# Mutating an antibody Fv against ThiS

A glutamate on a strand of the bacterial thiamine biosynthesis protein ThiS lies beneath two heavy-chain loops of the antibody Fv studied here. The effects that follow come from a structural model, so structures and outcomes alike are plausible but untested predictions.

Target: MDNRRRIMNITLNGKEKEIAENTSVENLVNELKLKDTPIVAEISGKIIKPENYSSAILEEGNIVELIRFVGGG

Starting Fv: VH: EVQLQQSGPELVKPGASVKMSCKASGYTFTRHLMHWVKQKPGQGLEWIGFIFPKNGNTKYNEKFKGKATLTSDKSSSTAYMELSSLTSKDSAVYYCARGNTGDIALQYWGQGTTLTVSS VL: DVLMTQTPLSLPVSLGDQASISCRSSQSQLQSIDLDDLEWYLQKPGQSPKLLIYKISDRLSGVPDRFSGSGSGTDFTLKISRVEAEDLGVYYCFQAFPGQNTFGGGTKLEIK

Backbone model:
Amino acid sequence: MDNRRRIMNITLNGKEKEIAENTSVENLVNELKLKDTPIVAEISGKIIKPENYSSAILEEGNIVELIRFVGGG
Amino acid sequence: EVQLQQSGPELVKPGASVKMSCKASGYTFTRHLMHWVKQKPGQGLEWIGFIFPKNGNTKYNEKFKGKATLTSDKSSSTAYMELSSLTSKDSAVYYCARGNTGDIALQYWGQGTTLTVSS
Amino acid sequence: DVLMTQTPLSLPVSLGDQASISCRSSQSQLQSIDLDDLEWYLQKPGQSPKLLIYKISDRLSGVPDRFSGSGSGTDFTLKISRVEAEDLGVYYCFQAFPGQNTFGGGTKLEIK
Repeated sequence: MDNRRRIMNITLNGKEKEIAENTSVENLVNELKLKDTPIVAEISGKIIKPENYSSAILEEGNIVELIRFVGGG
Repeated sequence: EVQLQQSGPELVKPGASVKMSCKASGYTFTRHLMHWVKQKPGQGLEWIGFIFPKNGNTKYNEKFKGKATLTSDKSSSTAYMELSSLTSKDSAVYYCARGNTGDIALQYWGQGTTLTVSS
Repeated sequence: DVLMTQTPLSLPVSLGDQASISCRSSQSQLQSIDLDDLEWYLQKPGQSPKLLIYKISDRLSGVPDRFSGSGSGTDFTLKISRVEAEDLGVYYCFQAFPGQNTFGGGTKLEIK
């Protein structure tokens, strides 16, 4: 029932993506199978720290950038 | 079907600004990004940026920050690009292009607007 | 900044030849969360660009199967198995990256 929530549109890494309403950054990271991957998450210019992923709720038109961290070099 | 109709050619003097338009039809304007692309005569393509018409959010190529300003008007299904402080280096054809879901960045293209900056 | 380098800049062919166009990214797609994010566009003379290939190797509906894309990491290739007159024009690769989207410099496919 609630799994058929409204679809909203965001940008993910420069391309359009449809997501369910009330999707958190944590939900998105898990859906993309990046839970164990070191990444930097940015929403419309603001870095979201991992401890805040579950409380960071995406909104229509958010510009989301997920960048794999490649330390050193 | 999906159509992007761009405004006509512009001839302007150095130092002026110009605002060109891209009118969308055949789809729900607010549900898709509108991208803008520059092509100087005889040269390749440069991505300028996009706007998300639902809320006006934009992303710019760093090279075009301060040069290009992207806006849209939901009621007329029209995206706009304003170019400021024009020089001859801004003479080009400018395209609008719409993305699509399914990892497609630039599926539908307008016919282009030719800008000529001359003294 | 990400640079997309295409080779050759000009590719003269005879009709019916196989053609191969290379695109090299200065930044590996393996550093991005989207490993399948490279597109190919054709711009015929006097026309707007048209999408041919997305996700490295997926043909847009209506694109002939003589076009094939391949590659991984930083190196990508577009092949045309039998060049036809309608294939002539300039080919561009394109990547969407966090922070910027970038076209390659173009490869002109022209008659020998």

Numbering is sequential along each chain. Antibody residues are marked heavy or light, and all others belong to ThiS.

The glutamate, Glu16, hydrogen-bonds to heavy His32 and the backbones of heavy Leu33 and heavy Asn100. Nearby, Lys15 forms salt bridges with light Asp37 and light Glu39. Each step mutates the current lead, initially this Fv, and is compared with it.

## Heavy H32W

With heavy H32W, the Fv is predicted to bind much more weakly. Heavy His32 both packs against Glu16 and hydrogen-bonds to it. Tryptophan may be too large to do the same, although the variant cannot be placed reliably.

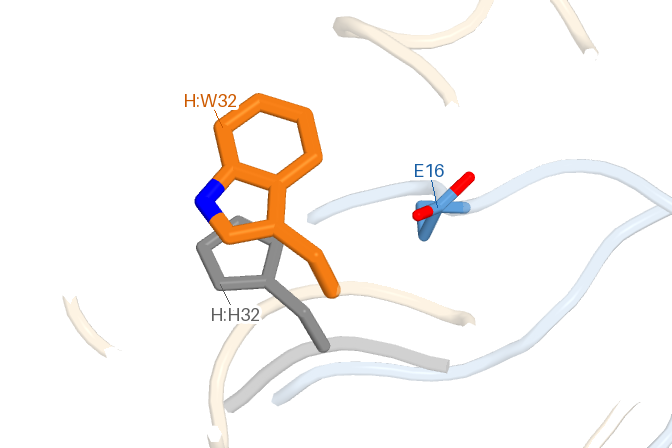
Heavy H32W beside Glu16, with the old side chain gray, the new one orange and target residues blue. Dashes in these pictures mark polar contacts in a single prediction; only those that persist from model to model count as bonds in the text.

## Heavy F50V and N100I, light S32R

Heavy F50V and N100I with light S32R are also predicted to bind far more weakly, and their pose is uncertain. Valine may be too short to cover Thr11 and Ile63 as heavy Phe50 does. However, heavy Asn100, whose backbone bonds to Glu16, and light Ser32, which grazes Asn13, change too.

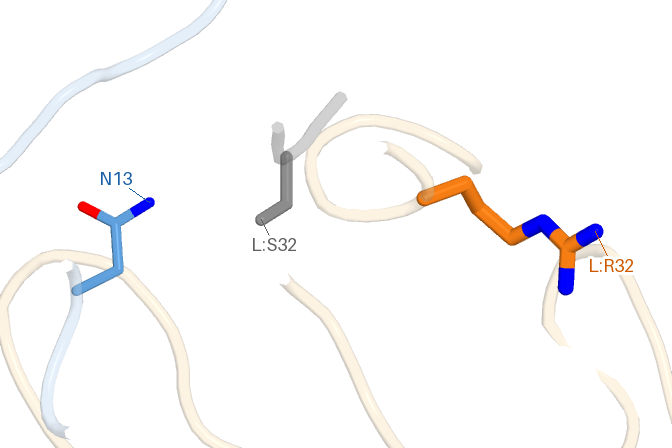
Light S32R near Asn13, overlaid on the earlier design's pose.

## Heavy F50Y and D103I, light G99Y

Combining heavy F50Y and D103I with light G99Y gives weaker predicted binding. Heavy Tyr50 keeps Thr11 but trades Ile63 for Gly14, and heavy Asn100 loses its bond to Glu16. Heavy Ile103 preserves a backbone bond to Lys15, while light Tyr99 adds contacts with Glu42 and Ile67. Lost hydrophobic packing on Ile63 may outweigh the additions.

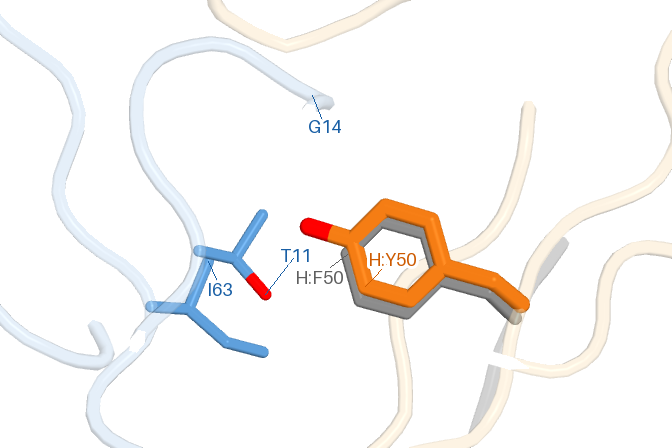
Heavy F50Y with Thr11, Gly14 and Ile63.

## Heavy R31Y and G99Y, light D37E

The variant carrying heavy R31Y and G99Y and light D37E is predicted to bind much more weakly, with no dependable pose. Tyrosine cannot reproduce the salt bridge from heavy Arg31 to Glu18. The longer light Glu37 could also misalign the pairing with Lys15, and heavy Tyr99 could crowd Glu16.

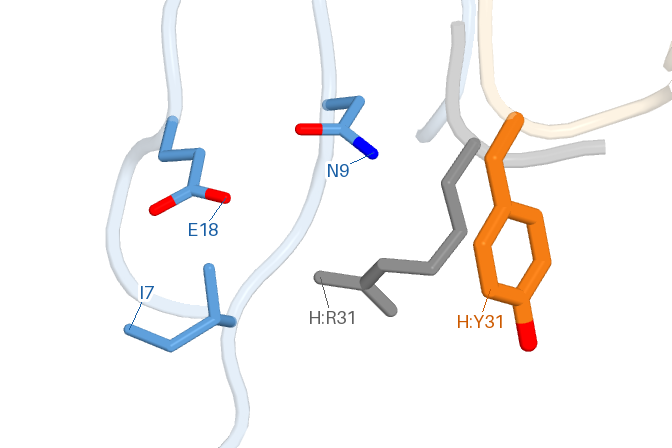
Heavy R31Y with Ile7, Asn9 and Glu18.

## Heavy F52Y, N57H and I104T

Heavy F52Y, N57H and I104T leave predicted binding about unchanged, and the lead stays. Heavy Tyr52 adds hydrogen bonds to Asn9 and Glu60, and heavy Thr104 packs on Lys15. Heavy His57 still bonds to Gly61 but leaves Ile63, and light Glu39 loses its salt bridge. Gains and losses appear to cancel.

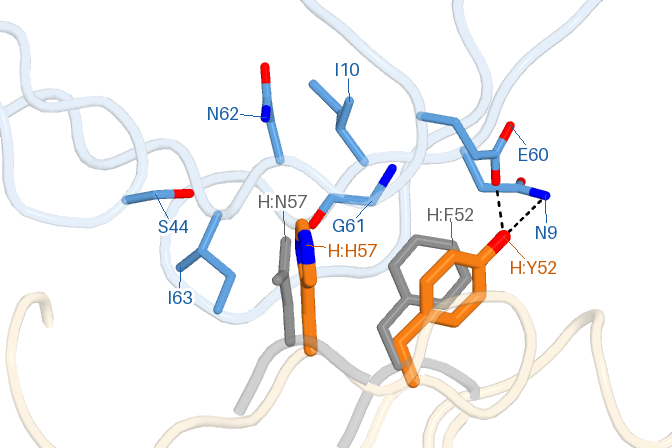
Heavy F52Y and N57H with Asn9, Glu60, Gly61 and Ile63.

## Heavy L33W and F50T, light P98D

With heavy L33W and F50T and light P98D, the Fv is predicted to bind more weakly. Heavy Trp33 extends to Thr11 and Gly61, but the small heavy Thr50 makes no lasting contact. Light Asp98 keeps Ile67 while losing proline's packing on Asn13 and Glu65. Salt bridges to Glu18 and Glu65 disappear, and a new one to Glu60 apparently cannot compensate.

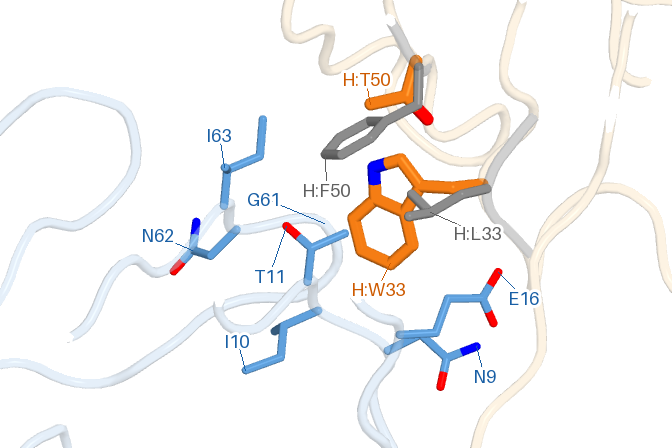
Heavy L33W and F50T with Thr11, Glu16, Gly61 and Ile63.

## Heavy H32Y

Heavy H32Y alone is predicted to bind far more weakly and yields no trustworthy pose. Like tryptophan, tyrosine can donate a hydrogen bond but is larger than histidine. The two results suggest that Glu16 needs a compact, precisely placed partner here.

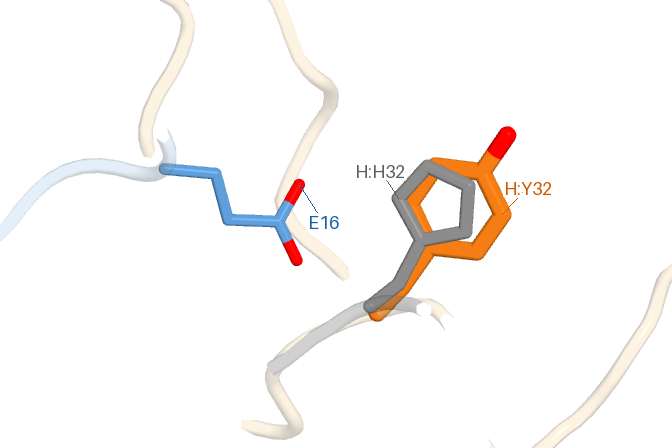
Heavy H32Y beside Glu16.

## Heavy K54Y and G102Y, light F97H

Heavy K54Y and G102Y with light F97H are predicted to bind more tightly, and this variant becomes the current lead. Where glycine made no lasting contact, heavy Tyr102 packs on Glu16 and forms backbone hydrogen bonds with Lys15 and Glu16. Heavy Tyr54 rests on Glu60 as lysine did, and light His97 only brushes Asn13 and Gly14. Extra contact along the strand is a plausible cause, though no mutation is isolated.

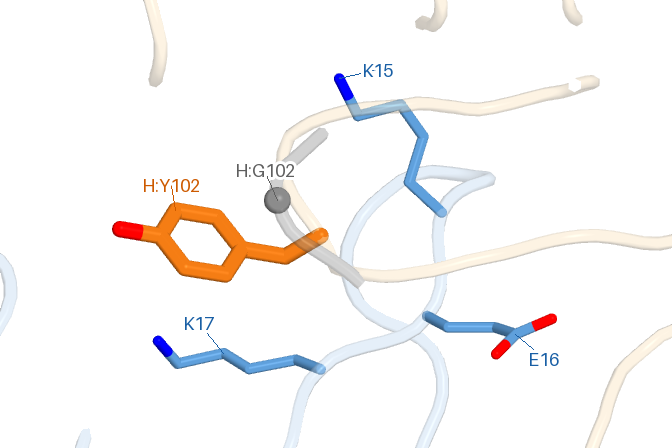
Heavy G102Y with Lys15, Glu16 and Lys17.

## Heavy L33I

After heavy L33I, the Fv is predicted to bind more tightly again, so isoleucine is carried forward. Both isomers pack on Thr11 and Glu16 and bond to Glu16 through the backbone, so the contacts do not explain the gain. Isoleucine's branching may steady the backbone.

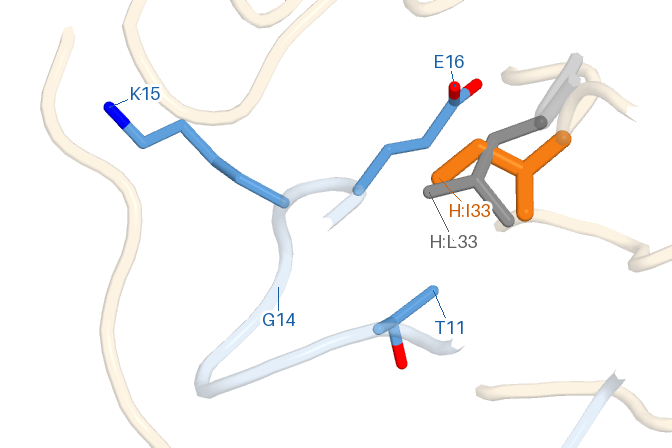
Heavy L33I with Thr11, Gly14, Lys15 and Glu16.

## Heavy I33R, light I33W and H97N

Heavy I33R with light I33W and H97N gives much weaker predicted binding and an unresolved pose. Arginine puts a long, charged chain into the snug contact with Thr11 and Glu16. Tryptophan may overfill the space light Ile33 occupies against Leu12, Leu34, Leu66 and Arg68. Light His97 has little contact to lose.

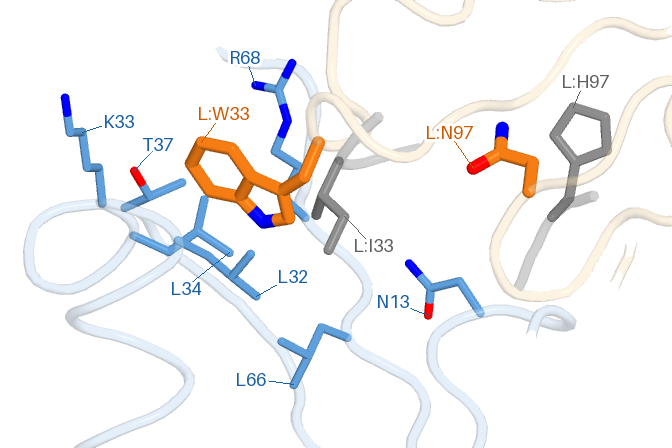
Light I33W and H97N near Asn13, Leu34, Leu66 and Arg68, overlaid on the earlier design's pose.

## Heavy R31M and Y54K, light L30F

The combination of heavy R31M and Y54K with light L30F is predicted to bind more weakly. Heavy Arg31 now pairs with Glu60 and bonds through its backbone to Asn9, and neutral methionine keeps neither interaction. Heavy Lys54 still packs on Glu60, and light Phe30 gains Ile67 and Phe69. The lost charge pair may matter more than this added packing.

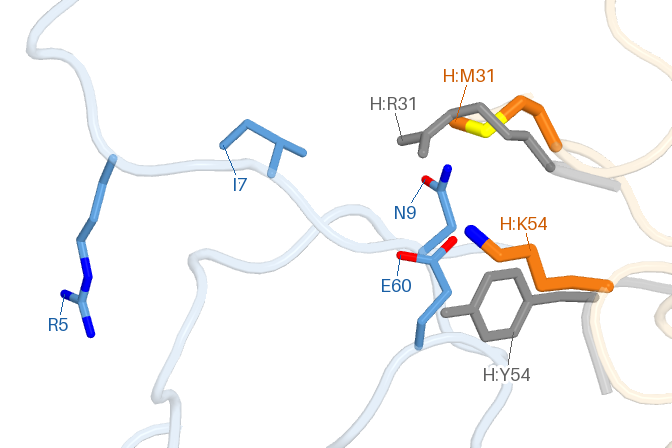
Heavy R31M and Y54K with Arg5, Ile7, Asn9 and Glu60.

## Heavy F50N and Y102K, light N101M

With heavy F50N and Y102K and light N101M, predicted binding is far weaker and the placement doubtful. Two rings disappear, one covering Thr11, Gly14 and Ile63, the other Leu12, Lys15 and Glu16. Lysine might also repel Lys15, and methionine cannot replace the hydrogen bond from light Asn101 to Gly14.

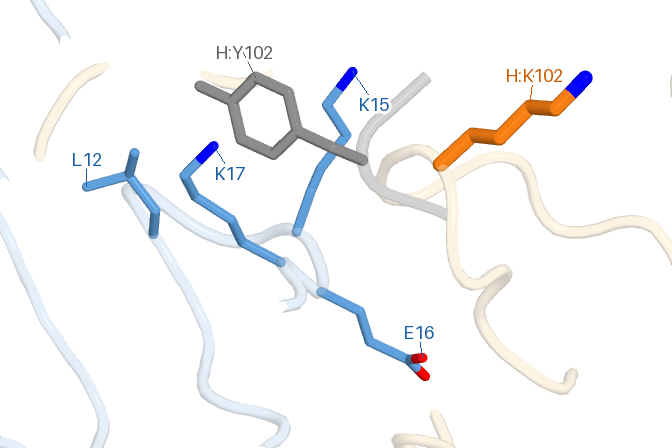
Heavy Y102K with Leu12, Lys15, Glu16 and Lys17, overlaid on the earlier design's pose.

## Heavy I33F, F50L and N100H

Heavy I33F, F50L and N100H are predicted to bind much more weakly. Heavy Phe33 spreads onto Ile10 and Gly61 as heavy Phe52 loses Ile10 and Thr11, suggesting competition for space. Heavy Leu50 retains only Ile63, while heavy His100, like the asparagine, merely grazes Glu16. As with heavy L33W and F50T, a larger neighbour does not seem to make up for losing heavy Phe50.

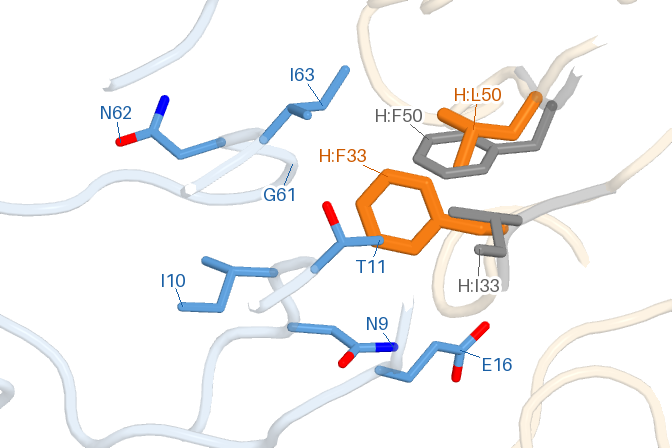
Heavy I33F and F50L with Ile10, Thr11, Glu16, Gly61 and Ile63.

## Heavy F52Y

On its own, heavy F52Y is predicted to bind more weakly. The ring keeps its packing on Asn9, Ile10, Thr11 and Gly61 and gains a hydrogen bond to the Asn9 backbone, but heavy Asn57 loses its bond to Ser44. The new bond may not repay the cost of removing water from the hydroxyl.

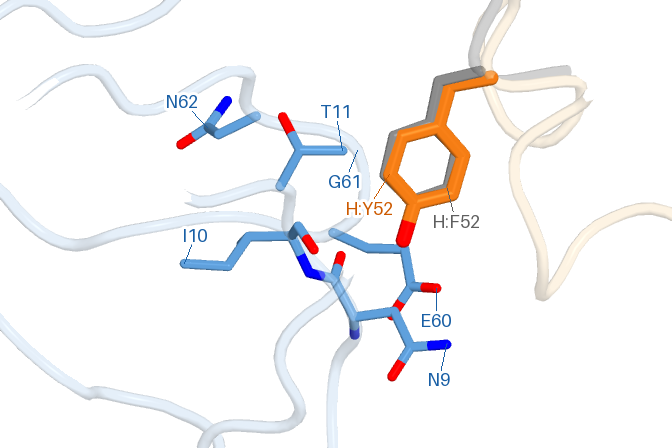
Heavy F52Y with Asn9, Ile10, Thr11 and Gly61.

## Heavy F52Y and G99L, light G99M

Joined by heavy G99L and light G99M, heavy F52Y is predicted to bind more tightly, and all three are kept. Heavy Tyr52 now bonds to Glu60 as well as Asn9. Neither heavy Leu99 nor light Met99 holds a target contact, and the latter gives up glycine's backbone bond to Glu65. Yet heavy Thr101 gains packing on Glu16, and heavy Tyr102 and heavy Asp103 bond to the backbones of Leu12 and Glu18. Since tyrosine alone is unfavorable, one or both glycine replacements probably help indirectly, perhaps by reshaping the loops.

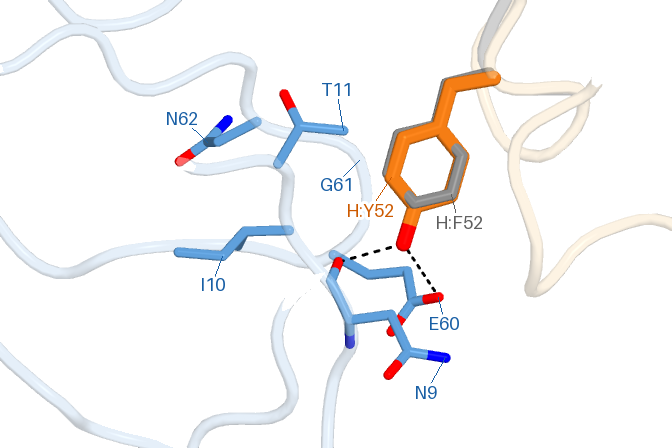
Heavy F52Y with Asn9, Thr11, Glu60 and Gly61.

## What ThiS wants from a binder

The best design carries heavy L33I, F52Y, K54Y, G99L and G102Y with light F97H and G99M. It is predicted to bind far more tightly than the starting Fv, with a confidently modelled interface.

Final Fv: VH: EVQLQQSGPELVKPGASVKMSCKASGYTFTRHIMHWVKQKPGQGLEWIGFIYPYNGNTKYNEKFKGKATLTSDKSSSTAYMELSSLTSKDSAVYYCARLNTYDIALQYWGQGTTLTVSS VL: DVLMTQTPLSLPVSLGDQASISCRSSQSQLQSIDLDDLEWYLQKPGQSPKLLIYKISDRLSGVPDRFSGSGSGTDFTLKISRVEAEDLGVYYCFQAHPMQNTFGGGTKLEIK

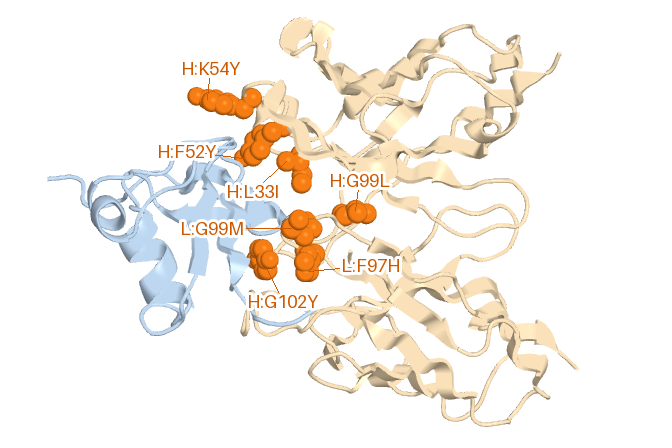
The final complex, with ThiS pale blue, the Fv pale orange and side chains that differ from the start as orange spheres.

Around Glu16, the predictions favor a compact hydrogen-bonding histidine at heavy 32 and isoleucine at heavy 33. They also favor aromatic cover: heavy Phe50 over Thr11 and Ile63, heavy Tyr102 along Leu12 and Lys15, and a ring at heavy 52, where tyrosine improves the design only alongside the glycine replacements. The final interface retains complementary charges, pairing heavy Arg31 with Glu60, heavy Lys59 with Glu65 and light Glu39 with Lys15.

The clearest thing to avoid is a larger ring at heavy 32. Bulky residues at heavy 33 and replacements of heavy Phe50 or heavy Arg31 also accompany weaker predicted binding, although that evidence comes only from combined mutations.